Researcher: The target is a DUF3253 domain-containing protein from Fodinicurvata, possibly a single domain of it: MSREAPEPEKQNTALSEDGLDPLAETILELLRDAEPGKTITPTDAARTYAATRPEAKKSRELWRRYLPAARQQALFLARRGDITIYRRGVPQDPHAPVKGLIRLGLASPQS

The starting antibody Fv, with heavy (HC) and light (LC) chains each numbered sequentially, is: VH: QVQLVESGGGLVKPGGSLRLSCAASGFRISAHITTWIRQAPGQGLEWVSYIIGSRGTTYYADSVKGRFTISRDNAKNSLFLQMNSLRVEDTAVYYCARDYNWNGLDVWGQGTTVTVSS VL: DIQMTQSPSSLSASVGDRVTITCRASQSIGSDLNWYQQKPGKAPKLLIYAASTLQSGVPSRFSGSGSGTDFTLTISSLQPEDFATYYCQQLYWAVEITFGQGTRLEIK

Modeller: All structures and effects on binding here are a model's predictions, presumably reasonable but not measured.

Researcher: The first trial is LC Y92D, in CDR-L3, where the tyrosine grazes target R60. What happens?

Modeller: It ranks far lower than the starting design. The model cannot place the antibody reliably, so there are no contacts to explain why.

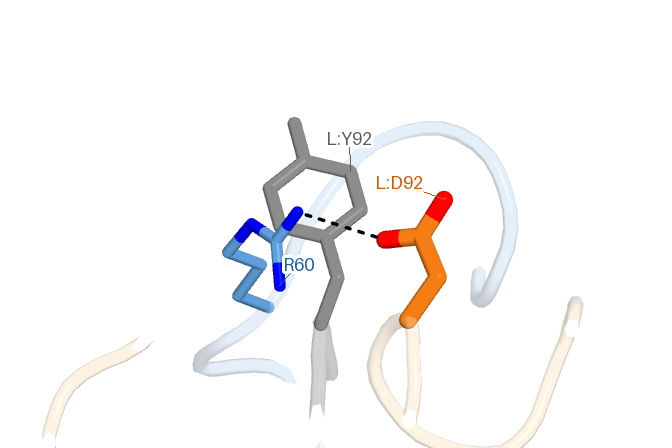
LC Y92D near target R60, with the old side chain gray, the new one orange and the target blue. Dashes in these pictures mark polar contacts in a single prediction; the discussion ignores those that don't recur across predictions.

Researcher: What about HC S30R? This CDR-H1 serine hydrogen-bonds to target D33.

Modeller: Predicted binding is essentially unchanged, and the starting design remains the incumbent. The arginine finds no lasting partner, which suggests the serine's bond is dispensable here.

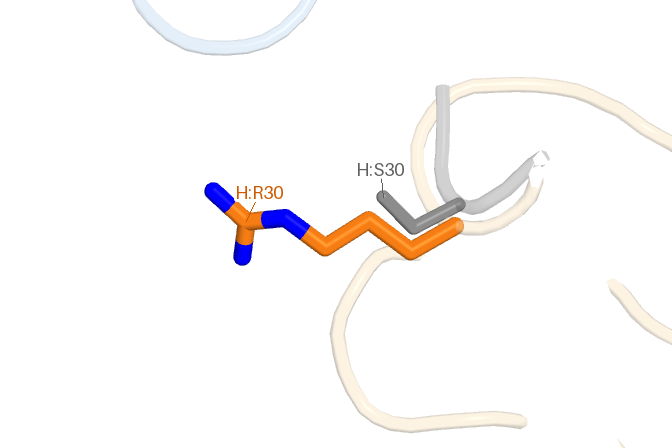
HC S30R, with the old binder overlaid on the new pose and no target residue close enough to draw.

Researcher: Next door is HC I29F. The isoleucine has no consistent contact with the target.

Modeller: This ranks far higher and becomes the incumbent. The phenylalanine only brushes target D33, but HC R28 gains a backbone-to-backbone hydrogen bond with that residue. Target E35 gains a salt bridge with HC R98 and contact with HC V2. The ring probably acts indirectly, reshaping CDR-H1 so that its surroundings fit better.

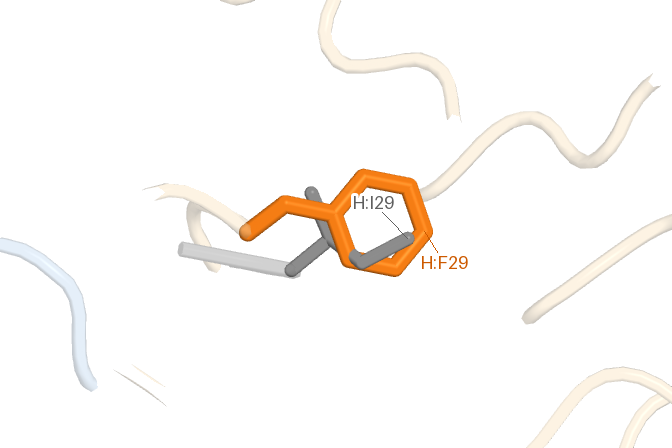
HC I29F, with no target residue close enough to draw.

Researcher: In CDR-H2, HC Y59 hydrogen-bonds to the backbone of target A51 and rests against K57. How does Y59Q fare?

Modeller: It underperforms badly in silico. Glutamine loses the bond and only skims K57, perhaps because it lacks the ring's reach and flat surface.

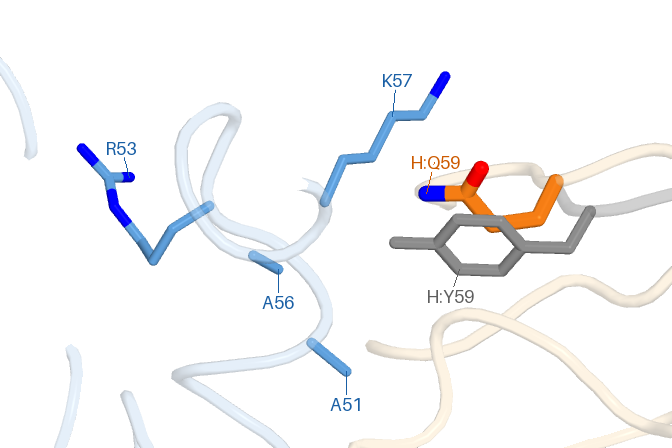
HC Y59Q with target A51, R53, A56 and K57.

Researcher: And HC R55P, in the same loop? The arginine lightly touches target E25.

Modeller: Predicted binding is weaker. Proline makes no stable contact, and despite gains elsewhere, HC A31 and H32 lose contacts with target D33, while HC Y100 loses its bond to target T39. Removing a positive charge near an acidic surface may contribute.

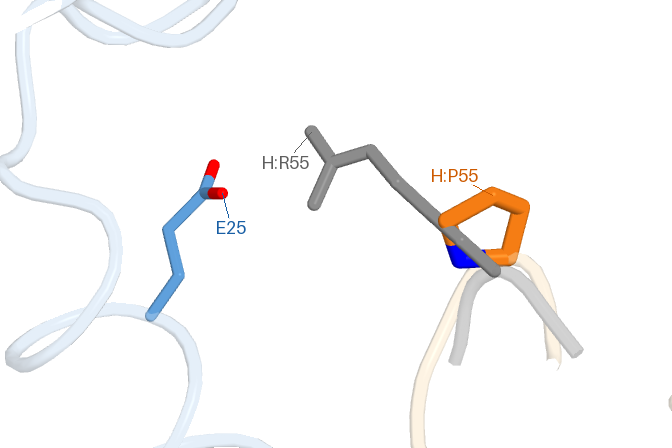
HC R55P with target E25.

Researcher: HC H32, in CDR-H1, lies against target L30 and D33. What does H32L do?

Modeller: It outperforms the incumbent by a wide margin in silico and takes its place, carrying I29F along. Leucine keeps contact with D33 and adds a hydrogen bond to it through its own backbone. HC W102 gains contact with target D44, though HC Y59 leaves target K57. Since leucine's side chain cannot hydrogen-bond, I infer that it helps by positioning the loop.

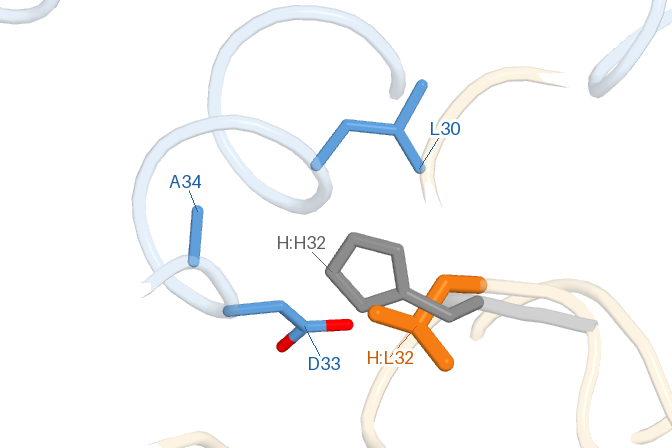
HC H32L with target L30, D33 and A34.

Researcher: Now HC Y59F, where the tyrosine still bonds to the backbone of target A51?

Modeller: The mutation is computed to be unfavorable. The ring settles against target K57, but it has no hydroxyl for A51, and LC W93 loses its own K57 contact. Both Y59 replacements give up the same bond, so the hydroxyl seems to matter.

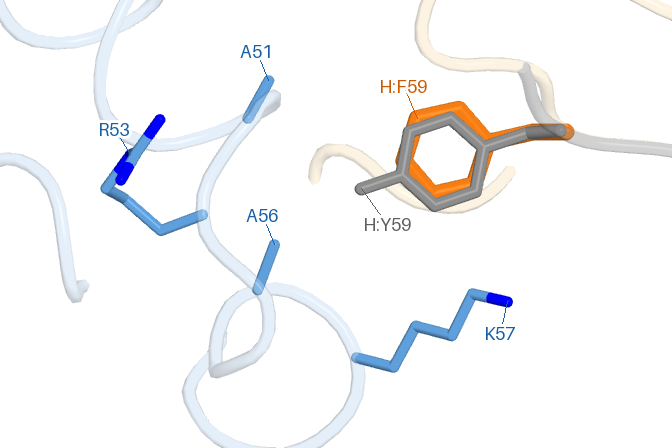
HC Y59F with target A51, R53, A56 and K57.

Researcher: HC S54, in CDR-H2, hydrogen-bonds to E29 on a target helix. What comes of S54H?

Modeller: It ranks lower. Histidine bonds to target E25 instead, leaving E29 to HC S30. HC N101 loses contact with target D44, and HC K65 approaches the like-charged target K57. A small hydroxyl side chain may simply fit E29 better.

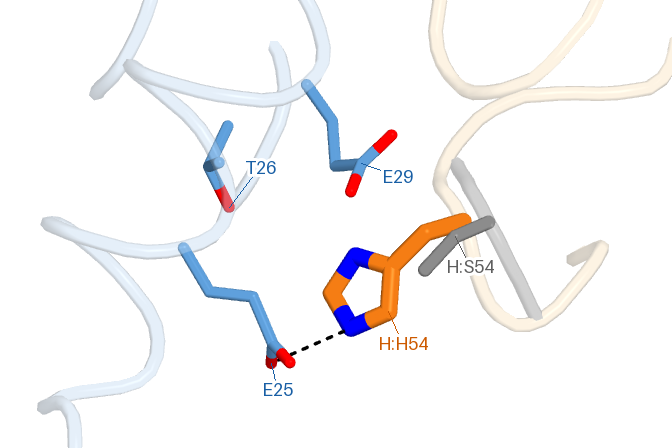
HC S54H with target E25, T26 and E29.

Researcher: What of HC Y50H? That CDR-H2 tyrosine has no regular partner on the target.

Modeller: Predicted binding weakens. Histidine finds none either, yet HC I52 loses contact with target T48, and LC L91 loses its backbone bond to target R47. The tyrosine may support neighbours that do the touching.

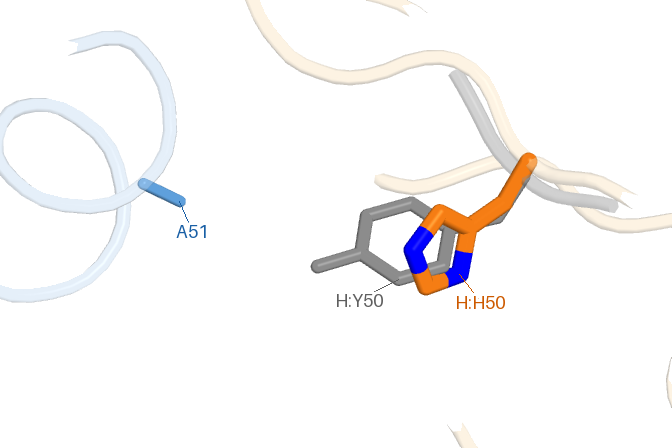
HC Y50H with target A51.

Researcher: In CDR-L3, LC W93 hydrogen-bonds to the backbone of target A56 and lies along K57 and R60. How about W93F?

Modeller: Phenylalanine underperforms in silico. It keeps only the R60 contact, and LC Q27 loses its bond to that arginine. The smaller ring has no NH to offer a backbone carbonyl, which probably accounts for part of the loss.

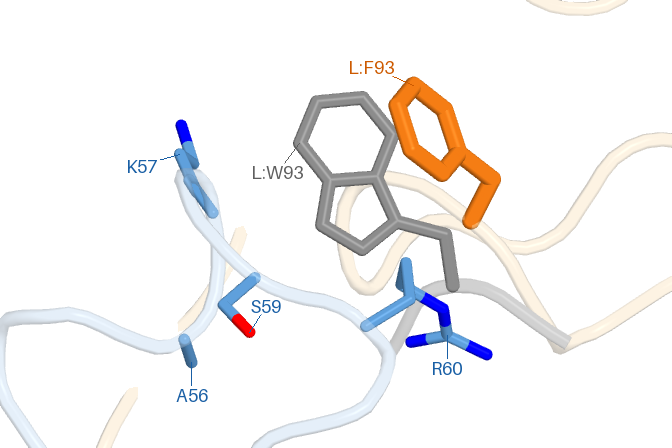
LC W93F with target A56, K57, S59 and R60.

Researcher: Then HC R55T. In the current incumbent, the arginine makes no persistent target contact.

Modeller: This is computed to be strongly unfavorable. Threonine just reaches target T52, while LC L91 loses its bond to target R47 and LC W93 lets go of target A56 and K57. The local contacts do not explain so large an effect.

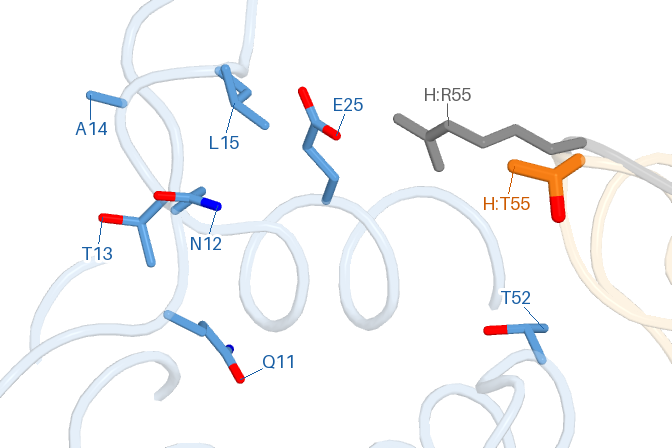
HC R55T with target residues including Q11, E25 and T52.

Researcher: And HC R55Y, replacing that same unpartnered arginine?

Modeller: It ranks lower, although tyrosine gains contact with target Q11. All three replacements remove a positive charge, so longer-range attraction to the target's glutamates is a possible, unproven explanation.

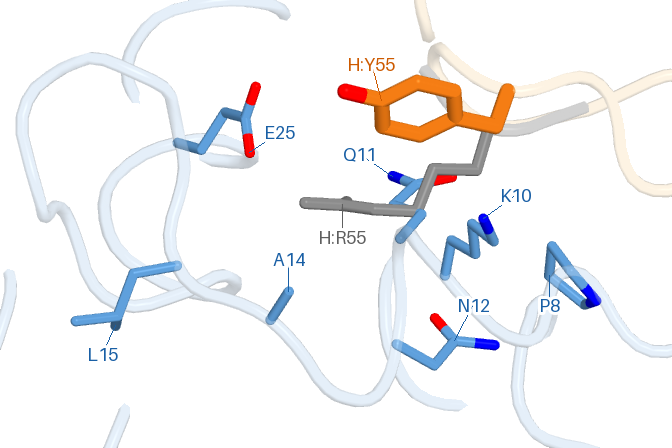
HC R55Y with target residues including K10, Q11 and E25.

Researcher: What does LC Y92D do in this incumbent? The tyrosine now contacts target R60 and E61 and hydrogen-bonds to E61.

Modeller: Predicted binding is weaker. Aspartate forms a salt bridge with R60 but abandons E61, and LC L91, W93 and A94 all lose interactions. One charge pair apparently cannot replace a ring that spans both residues and may steady CDR-L3.

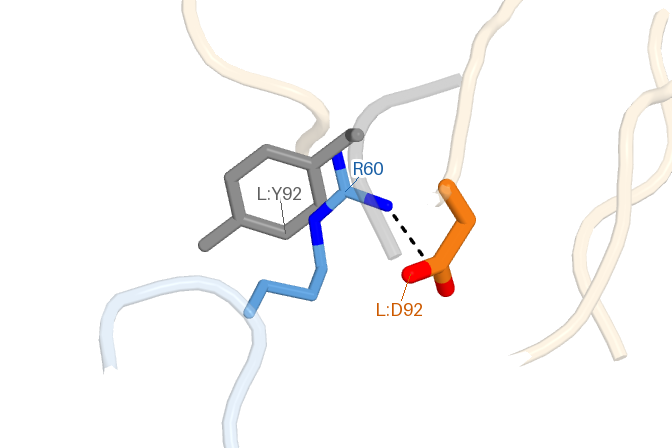
LC Y92D with target R60, the old binder overlaid on the new pose.

Researcher: HC R98, in CDR-H3, forms a salt bridge with target E35 but also sits near the positive K38. What about R98E?

Modeller: It ranks far lower, and no trustworthy arrangement of the complex emerges. Reversing the charge would turn attraction to E35 into repulsion, which plausibly outweighs any benefit near K38.

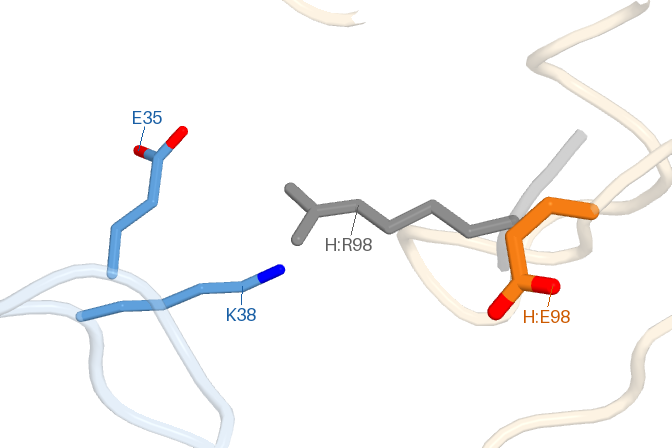
HC R98E with target E35 and K38.

Researcher: How does HC Y50G fare, given that the tyrosine has no lasting target contact?

Modeller: The change is computed to be unfavorable. Glycine makes no contact either. LC D32 gains a salt bridge with target R60, but LC Q27 loses its bond there, and HC Y100 leaves target I40. As with histidine, the effects appear elsewhere, consistent with a supporting role for tyrosine.

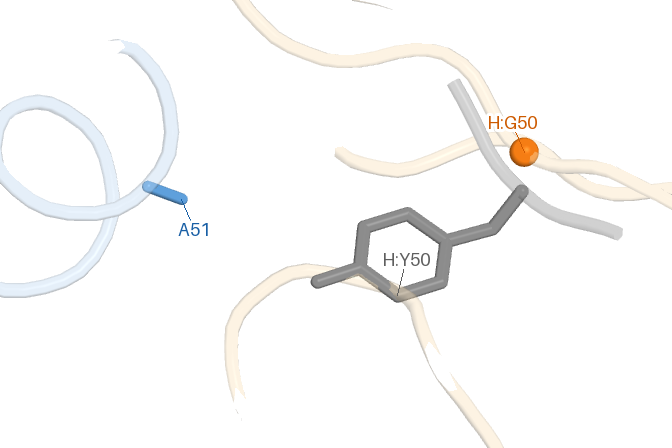
HC Y50G with target A51.

Researcher: And HC S54A, which removes the hydroxyl that bonds to target E29?

Modeller: Alanine underperforms in silico. It touches target E25 and E29, and HC S30 again bonds to E29, but LC Q27, L91 and W93 lose hydrogen bonds. With both a larger and a smaller residue ranking lower, serine's own bond looks useful.

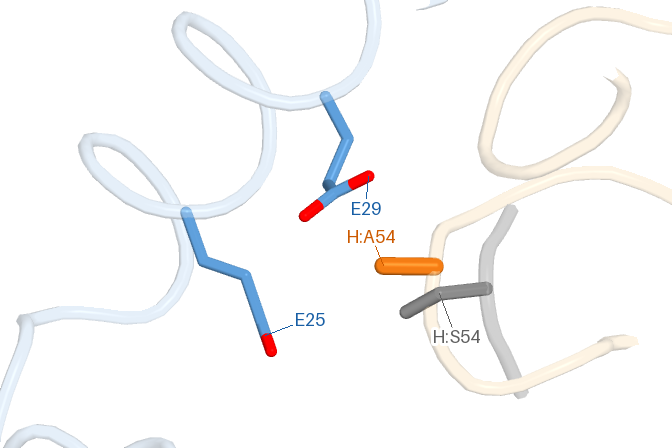
HC S54A with target E25 and E29.

Researcher: LC V95, in CDR-L3, sits against target K57. What happens with V95K?

Modeller: It ranks lower. The new lysine holds no contact with the target. Valine can nestle against the hydrocarbon stem of K57, whereas another positive charge is probably repelled.

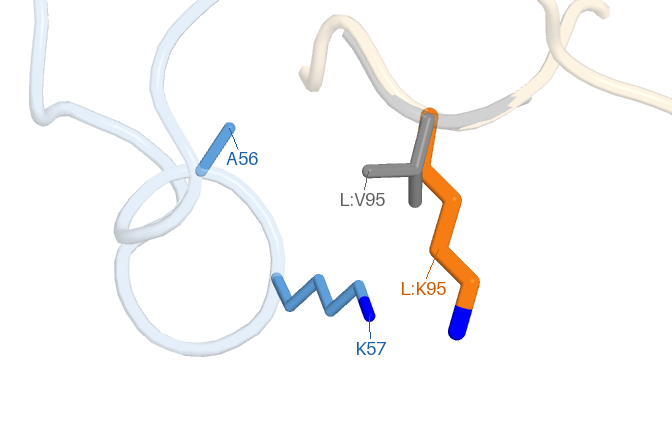
LC V95K with target A56 and K57.

Researcher: HC W102, in CDR-H3, covers target D44, R47, T48 and A51, hydrogen-bonding to T48 and the D44 backbone. What about W102Y?

Modeller: Predicted binding is much weaker. Tyrosine retains only R47, bonding to its backbone, and LC L91 and Y92 lose their bonds to target R47 and E61. Tryptophan's broader ring system seems necessary to span these helical turns.

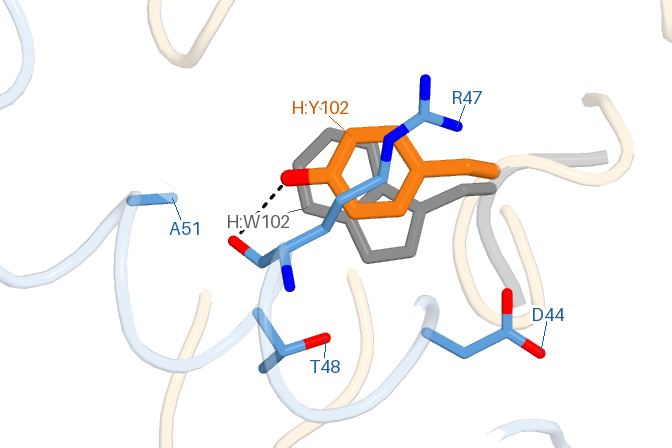
HC W102Y with target D44, R47, T48 and A51.

Researcher: Which design comes out best overall?

Modeller: The one carrying HC I29F+H32L, which ranks far higher than the start and has a confidently predicted interface: VH: QVQLVESGGGLVKPGGSLRLSCAASGFRFSALITTWIRQAPGQGLEWVSYIIGSRGTTYYADSVKGRFTISRDNAKNSLFLQMNSLRVEDTAVYYCARDYNWNGLDVWGQGTTVTVSS VL: DIQMTQSPSSLSASVGDRVTITCRASQSIGSDLNWYQQKPGKAPKLLIYAASTLQSGVPSRFSGSGSGTDFTLTISSLQPEDFATYYCQQLYWAVEITFGQGTRLEIK

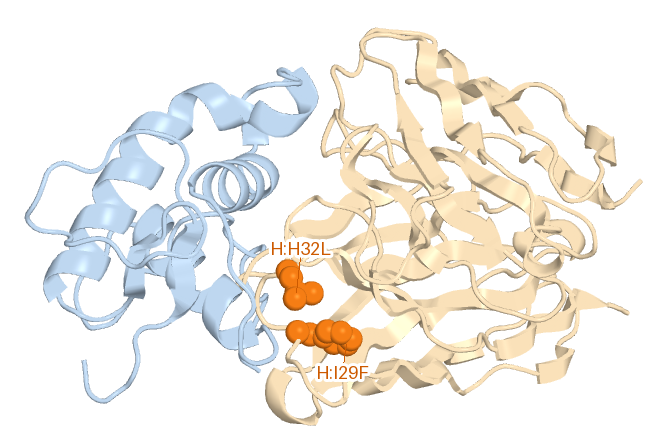
The final complex, with the target pale blue, the binder pale orange and the side chains that differ from the start as orange spheres.

Researcher: So what does this target want from a binder?

Modeller: The predictions favor a CDR-H1 whose backbone meets target D33, apparently helped by hydrophobic residues at HC 29 and 32. They also favor arginine at HC 98 for target E35, serine at HC 54 for target E29, and tryptophan at HC 102 across the target helix from D44 to A51.

Aromatics that also hydrogen-bond are preferred further along: HC Y59 for the backbone of target A51, LC W93 for that of target A56, and LC Y92 for target E61. LC V95 offers a nonpolar surface to target K57. HC Y100 against target L30 and I40, and LC D32 paired with target R47, also contribute contacts but are untested.

The predictions argue against shrinking those aromatics, removing their hydrogen-bond donors, or placing like charges beside target E35 or K57. They also favor keeping HC Y50 and R55, even though neither holds the target directly.